Nanobody design against a bacterial DUF2218 domain-containing protein

The target was a bacterial DUF2218 domain-containing protein, with the sequence: MTPRTSLARVATASPARYLGQLCKHFAHRIPAAHDAESGWIEFPFGRCDLAADGEVLAMSVAAANDEDLARMEDVIARHLVRFAFREPPEIVWQRGEG

The starting nanobody, numbered sequentially along its chain, was: QVKLEESGGGLVQAGGSLRLSCAASGSTISTYDVGWFRQAPGKEREFVADIDSGGGSTYYADSVKGRFTIYRDNYKNTVYLQMNSLKPEDTAVYYCNAIRPGSTILYWGQGTQVTVSS

Co-folded model of the target and the binder:
Amino acid sequence: MTPRTSLARVATASPARYLGQLCKHFAHRIPAAHDAESGWIEFPFGRCDLAADGEVLAMSVAAANDEDLARMEDVIARHLVRFAFREPPEIVWQRGEG
Amino acid sequence: QVKLEESGGGLVQAGGSLRLSCAASGSTISTYDVGWFRQAPGKEREFVADIDSGGGSTYYADSVKGRFTIYRDNYKNTVYLQMNSLKPEDTAVYYCNAIRPGSTILYWGQGTQVTVSS
């Protein structure tokens, strides 16, 4: 039995800024932390790991089942959309299959 | 499709209070994450506060934490931003926005002006 995973690589001029905004936002309520180029957020139903590299924000989500994985994809995406309102992101999730 | 209308802005002296309203029509506000952003002259629009759908978890920008409170009244289909201990640097046009789980479509209101004088 392995966790279900999904990855989105979002092109943006400001990956570290959005990484920080996402982690800081959730840290008010749930475990989350970040440094300049990486971060994580621990939800009750899954985990998100983030990395900023060049002009890419990489967002990796993991959960125990497909329903919770979809919840993780959704919660991360709609919060990024809110913070990145000036440059609407293209978010395409690719589920991990090997 | 939801439509949002902000109200409650105005001129207030430093140290005063205002309550902004984000009234929703065309859909039930409690099914949305609702947020407040503000834009001061010559500055980028910035996050102020939000309230998540469902359980109503709230989040605040560091610059307003402890002074501003966001809350939802489902009966009135409205989200409020209570702003206390206002400072001249809070002067801005305040916008509410909404996004529903399962969607990436972000809806914005038209904005309401808040002016804090010294």

All structures and effects on binding described here were inferred by computation, not observed in experiments.

The first variant changed the nanobody from G to E at position 35 and I to W at position 99. Predicted affinity fell, and the complex could not be modelled reliably. In CDR3, I99 had rested against target R78 and V81, while G35 in CDR1 had only grazed target R82. Either larger side chain may have crowded the interface. The starting design remained the parent sequence.

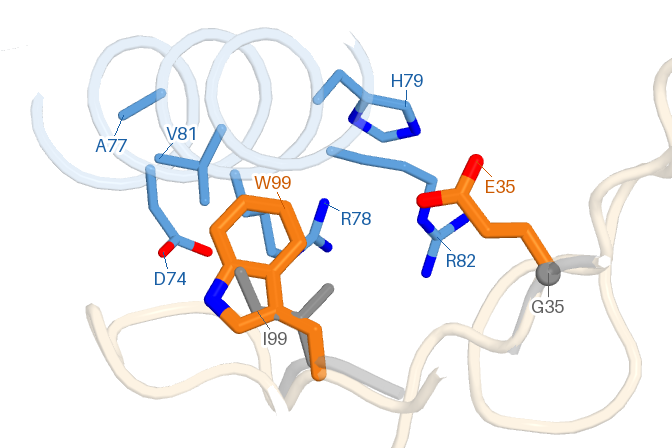
I to W at position 99 and G to E at 35, overlaid on the parent's pose, with old side chains gray, new ones orange and target residues, including R78, V81 and R82, blue. Here and below, any dashes link polar atoms that lie close in one sampled model; some don't hold up in repeat predictions, and the text doesn't count them.

With D to E at position 50 and T to R at position 104, predicted affinity rose sharply. In CDR2, E50 preserved the aspartate's salt bridge to target R82 and added hydrogen bonds to target H25 and H79, plausibly through its longer reach. In CDR3, T104 had contacted target V81, whereas R104 lay along target A77, V81 and I91 and hydrogen-bonded to the I91 backbone. Either mutation could have contributed, and both entered the parent sequence.

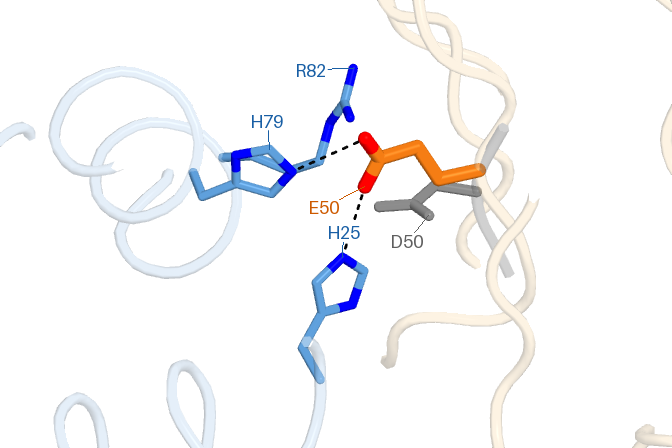
D to E at position 50, with target H25, H79 and R82.

Changing I to V at position 99 and R to T at position 104 caused a large fall in predicted affinity. The shorter V99 still met target R78 but no longer V81, and T104 lost all contact with target I91. New contacts from the nanobody's N97 and L106 apparently did not compensate for shortening these side chains. The parent sequence was retained.

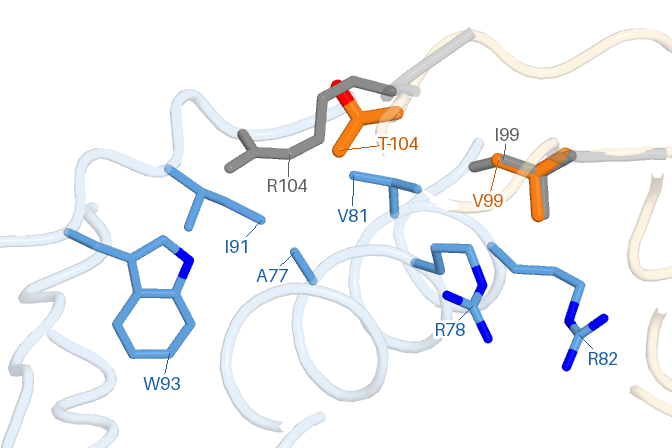
R to T at position 104 and I to V at 99, near target R78, V81 and I91.

The next variant combined Y to F at position 59, A to W at position 98 and L to I at position 106. Predicted affinity fell steeply, and it was discarded. Without the hydroxyl, the ring at CDR2 position 59 stayed on target H25 but traded R29 for H28. W98 added no real contact, and although I106 settled against target V81, the nanobody's I99 lost that residue and its K65 left target H28. No single mutation could be blamed.

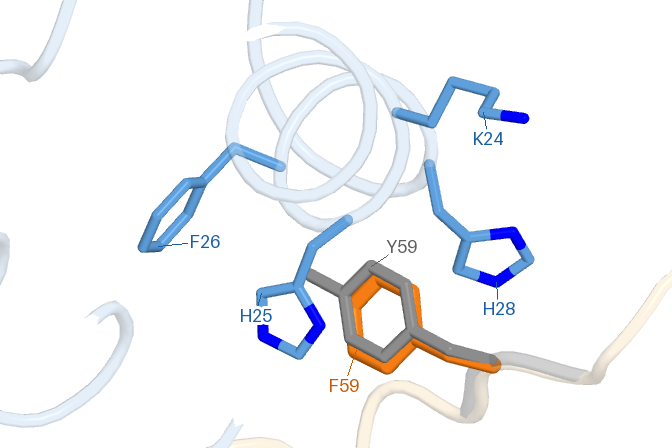
Y to F at position 59, with the old binder overlaid on the new pose, beside target H25, F26 and H28.

After V to I at position 34 and N to Q at position 97, predicted affinity rose. In CDR3, N97 had hydrogen-bonded to target R82. The longer Q97 lay against that arginine and bonded to both its side chain and its backbone, while the nanobody's L106 gained contact with target V81 and F85. I34, like the valine, hardly reached R82, so the contacts pointed to Q97 without proving it responsible. Both mutations joined the parent sequence.

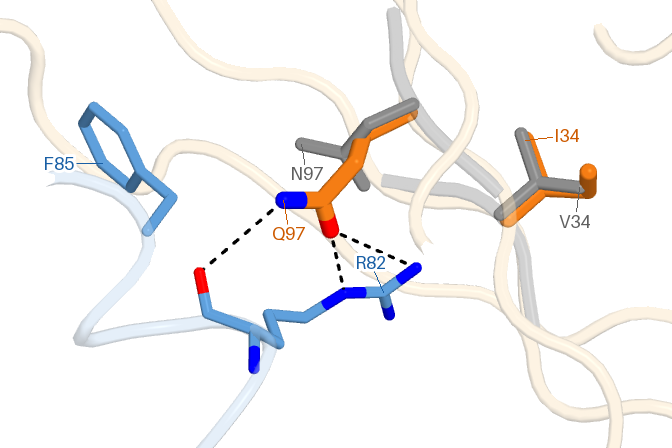
N to Q at position 97 and V to I at 34, with target R82 and F85.

Three CDR3 mutations followed: Q to Y at position 97, P to K at position 101 and L to D at position 106. Predicted affinity fell heavily, with no dependable model of the complex, so none was kept. Possible causes included disrupting Q97's bonds to target R82, replacing the proline beside target R78 with a like charge, and putting a carboxylate against the hydrophobic target V81 and F85.

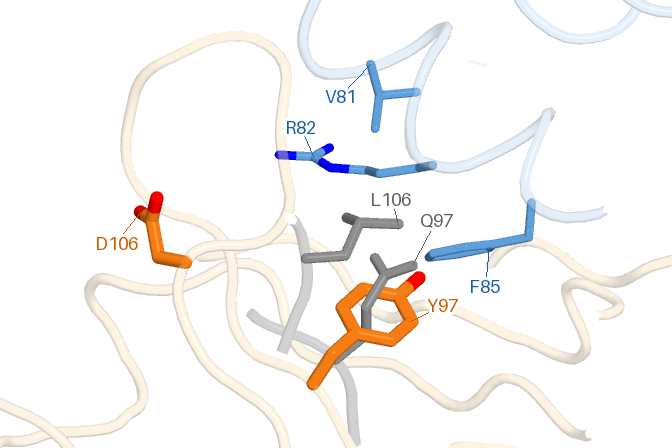
Q to Y at position 97 and L to D at 106, near target V81, R82 and F85.

Reverting I to V at position 34 and E to D at position 50 lowered predicted affinity. D50 kept the salt bridge to target R82 but lost the hydrogen bonds to target H25 and H79. The nanobody's D33 and Q97 also lost backbone hydrogen bonds to R82. With position 34 still marginal to the interface, the shorter acid was the likelier cause. The parent sequence kept I34 and E50.

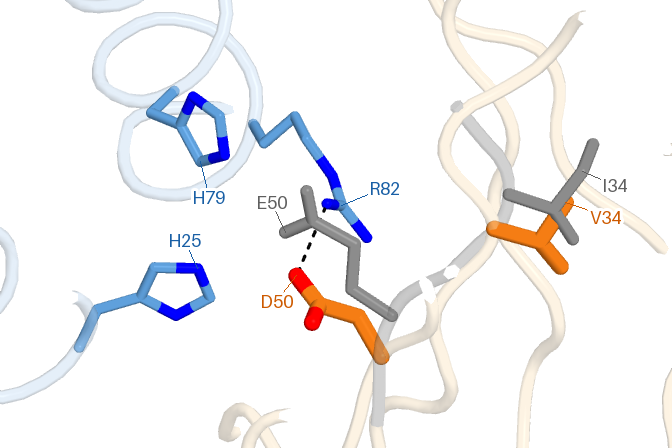
E to D at position 50 and I to V at 34, with target H25, H79 and R82.

For I to L at position 99 with R to T at position 104, the result was a large fall in predicted affinity and an uncertain binding mode. Threonine probably again fell short of target I91, and leucine, branched differently from isoleucine, may have fitted target R78 and V81 less well. Neither mutation was carried forward.

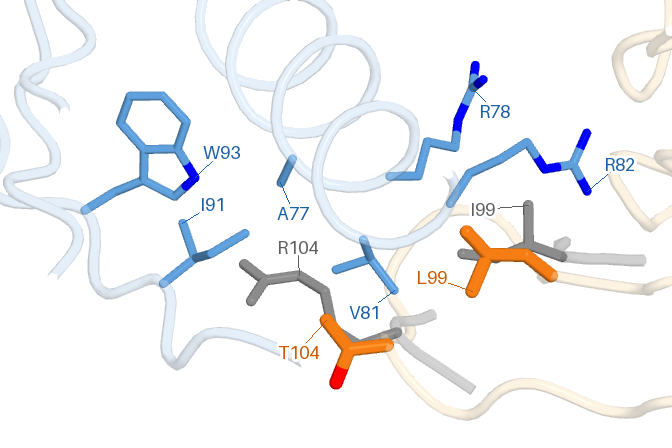
R to T at position 104 and I to L at 99, near target R78, V81 and I91.

Another variant carried I to N at position 34, P to S at position 101 and G to R at position 102. Its predicted affinity fell far below that of the parent sequence, which stayed in place, and its pose was unreliable. P101 had leaned on target R78, and the G102 backbone had hydrogen-bonded to target D74. Replacing proline and glycine may have reshaped this part of CDR3, and a polar residue at the normally inward-facing position 34 may have unsettled the fold.

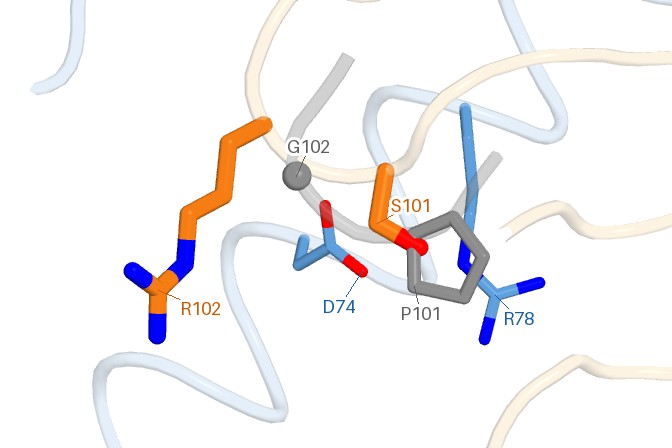
P to S at position 101 and G to R at 102, with target D74 and R78.

When I to N at position 99 was paired with G to P at position 102, predicted affinity fell markedly and no trustworthy complex emerged. Asparagine offered less hydrophobic surface to target R78 and V81. Proline restricts the backbone and has no amide hydrogen, which could have disrupted the bond to target D74. The pair was dropped.

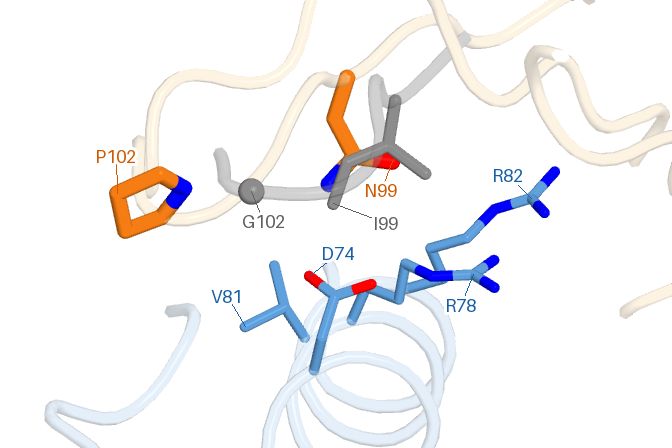
I to N at position 99 and G to P at 102, near target D74, R78 and V81.

Mutating I to W at position 34 and S to E at position 103 brought a steep fall in predicted affinity. Both positions only brushed the target before and after, 34 at R82 and 103 around R78, so the contacts did not explain the result. Tryptophan may have been too bulky for the nanobody's interior. The parent sequence was unchanged.

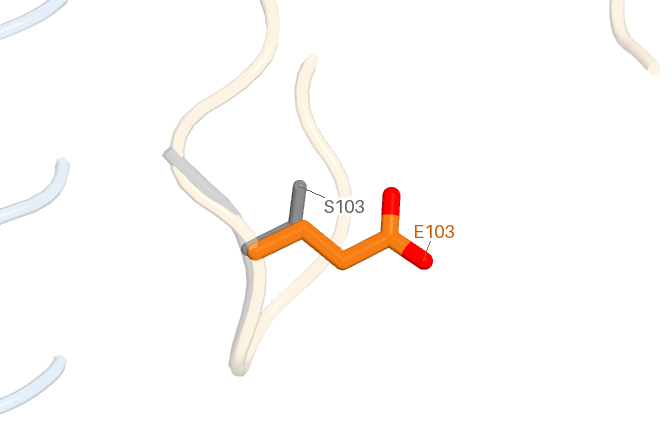
S to E at position 103, with no target residue close enough to be drawn.

With P to E at position 101 and G to D at position 102, predicted affinity fell. D102 preserved the backbone hydrogen bond to target D74, but both new carboxylates sat close to that acidic residue and probably repelled it. The proline's contact with target R78 also disappeared, as did that of the nanobody's R104 with target V81. Neither mutation was adopted.

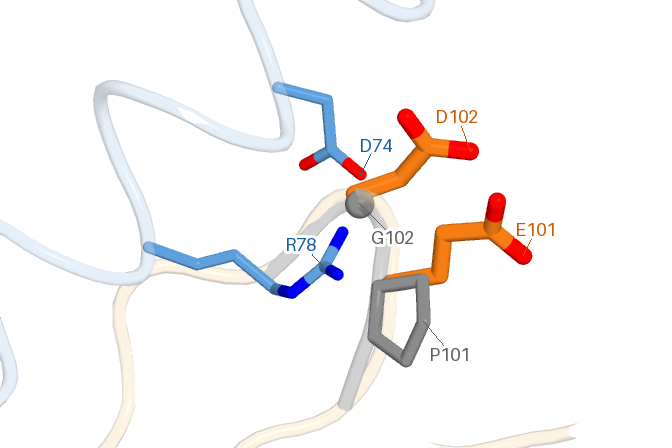
P to E at position 101 and G to D at 102, beside target D74 and R78.

E to D at position 50 was then combined with Y to R at position 59, and predicted affinity fell. D50 held target R82 and this time H25, but again failed to reach H79, and the nanobody's Q97 again lost its backbone bond to R82. R59 covered target H25, F26 and H28 as the tyrosine had, but lost R29, perhaps through charge repulsion. The parent sequence stood.

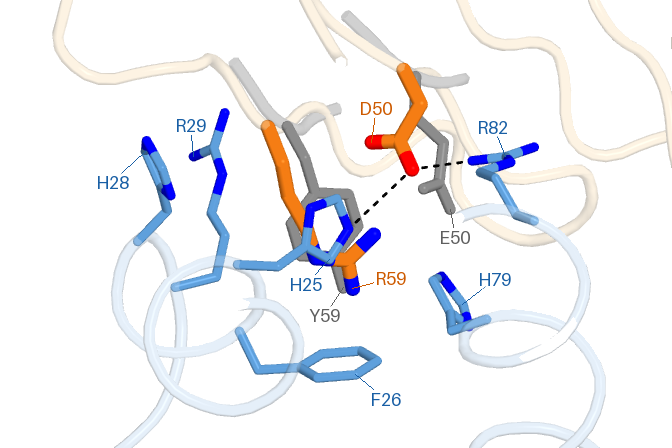
Y to R at position 59 and E to D at 50, with target H25, R29, H79 and R82.

A variant with Y to Q at position 59 and G to I at position 102 showed a large fall in predicted affinity and could not be placed on the target with confidence. Glutamine lacked the broad ring that had spanned target H25, F26, H28 and R29, while isoleucine may have strained the loop beside target D74. It was set aside.

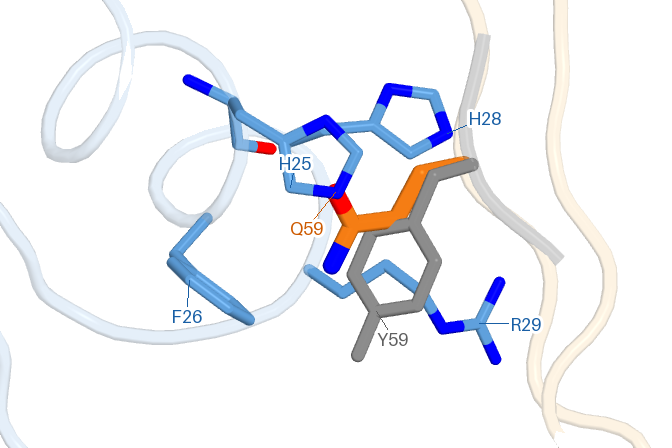
Y to Q at position 59, overlaid on the parent's pose, beside target H25, F26, H28 and R29.

Y to H at position 59, Q to E at position 97 and P to E at position 101 together lowered predicted affinity greatly. The smaller H59 retained only target H25 and R29. E97 formed a salt bridge to target R82 in place of the glutamine's hydrogen bonds, and E101 again approached the like-charged target D74. Nanobody framework contacts also lapsed, including F37 with target F85 and F47 with target F83. The new salt bridge apparently could not offset these changes, and the parent sequence was kept.

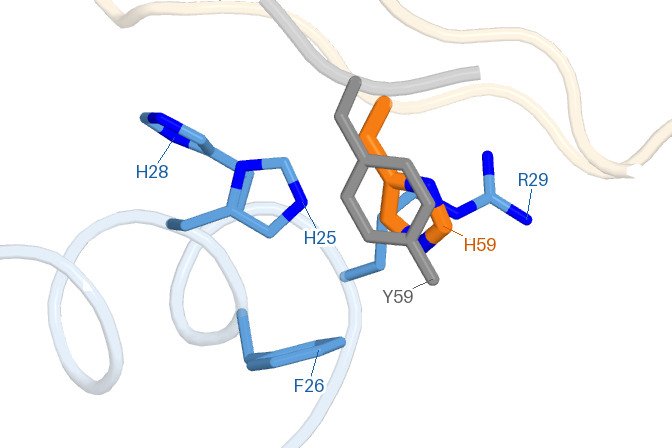
Y to H at position 59, with target H25, F26, H28 and R29.

After R to Y at position 100 and R to P at position 104, predicted affinity fell sharply, leaving no credible pose. R100 had only skimmed target R78, whereas R104 had contacted target A77, V81 and I91. Losing that reach was the more evident explanation, though either mutation could have altered the loop. Both were rejected.

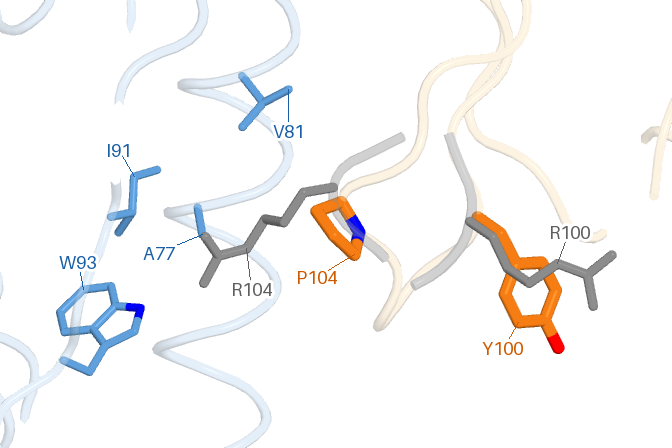
R to P at position 104 and R to Y at 100, near target A77, V81 and I91.

The combination of Y to A at position 59, G to R at position 102 and R to G at position 104 also produced a large fall in predicted affinity, with the pose unresolved. It removed the side chains that had covered target H25 to R29 and reached target I91. Any attraction between R102 and target D74 was apparently insufficient, and the parent sequence remained.

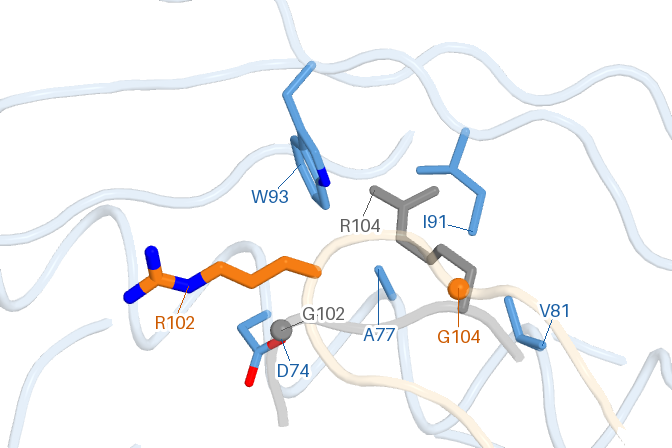
R to G at position 104 and G to R at 102, near target D74, V81 and I91.

Three CDR2 mutations came together: D to L at position 52, S to A at position 57 and T to Q at position 58. Predicted affinity rose, although the contacts did not show why. D52 had made no stable contact and L52 only just reached target H79. Position 57 stayed at the fringe of target R29, and position 58 lost its backbone hydrogen bond to that residue. All three were taken into the parent sequence.

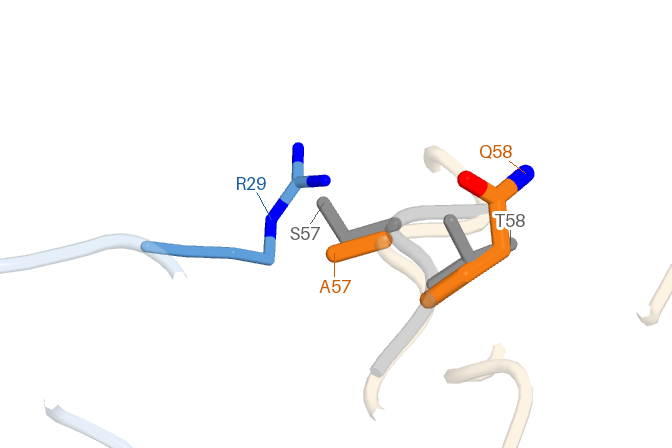
T to Q at position 58 and S to A at 57, beside target R29.

With I to R at position 34, L to S at position 52 and Q to Y at position 58, predicted affinity fell substantially. S52 lost the faint contact with target H79, while R34 and Y58 stayed peripheral. The nanobody's E50 no longer lay against target H25, and its Q97 lost a backbone bond to target R82. A charge at the probably buried position 34 may have disturbed these neighbors. The variant was not kept.

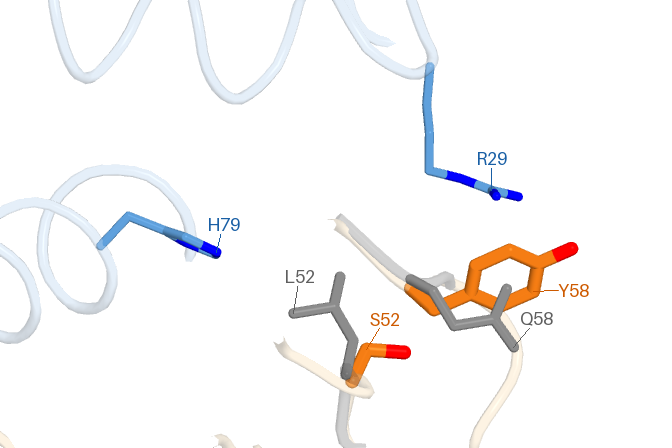
Q to Y at position 58 and L to S at 52, with target R29 and H79.

The best design carried I34, E50, L52, A57, Q58, Q97 and R104. Its predicted affinity was far above that of the start, and its interface was modelled with confidence. Its sequence was: QVKLEESGGGLVQAGGSLRLSCAASGSTISTYDIGWFRQAPGKEREFVAEILSGGGAQYYADSVKGRFTIYRDNYKNTVYLQMNSLKPEDTAVYYCQAIRPGSRILYWGQGTQVTVSS

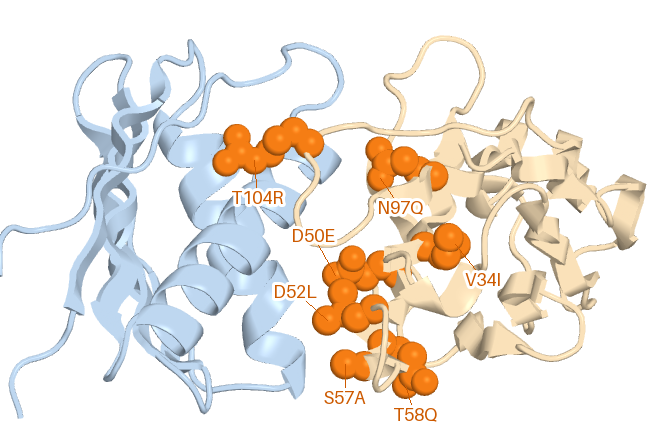
The final complex, with the target pale blue, the nanobody pale orange and side chains that differ from the start as orange spheres.

Overall, the predictions favored a binder that surrounded target R82 with polar partners of sufficient length: glutamate at position 50, which also reached target H25 and H79, and glutamine at 97. They favored a long arginine at 104 for the target's I91 backbone, isoleucine at 99 against target R78 and V81, and tyrosine at 59 across the target's H25 to R29 patch. P101 beside target R78 and G102 at target D74 were best left alone. The nanobody's D33 paired with target R78 and its D62 with target K24, while its hydrophobic F37, F47, L106 and W108 covered target F83 and F85.

The predictions disfavored acids at binder positions 101 and 102 near target D74, shorter side chains at 50 and 104, replacements for Y59 or I99, and bulky, polar or charged residues at 34. Every mutation was tested in combination, so these preferences for individual positions remained inferences.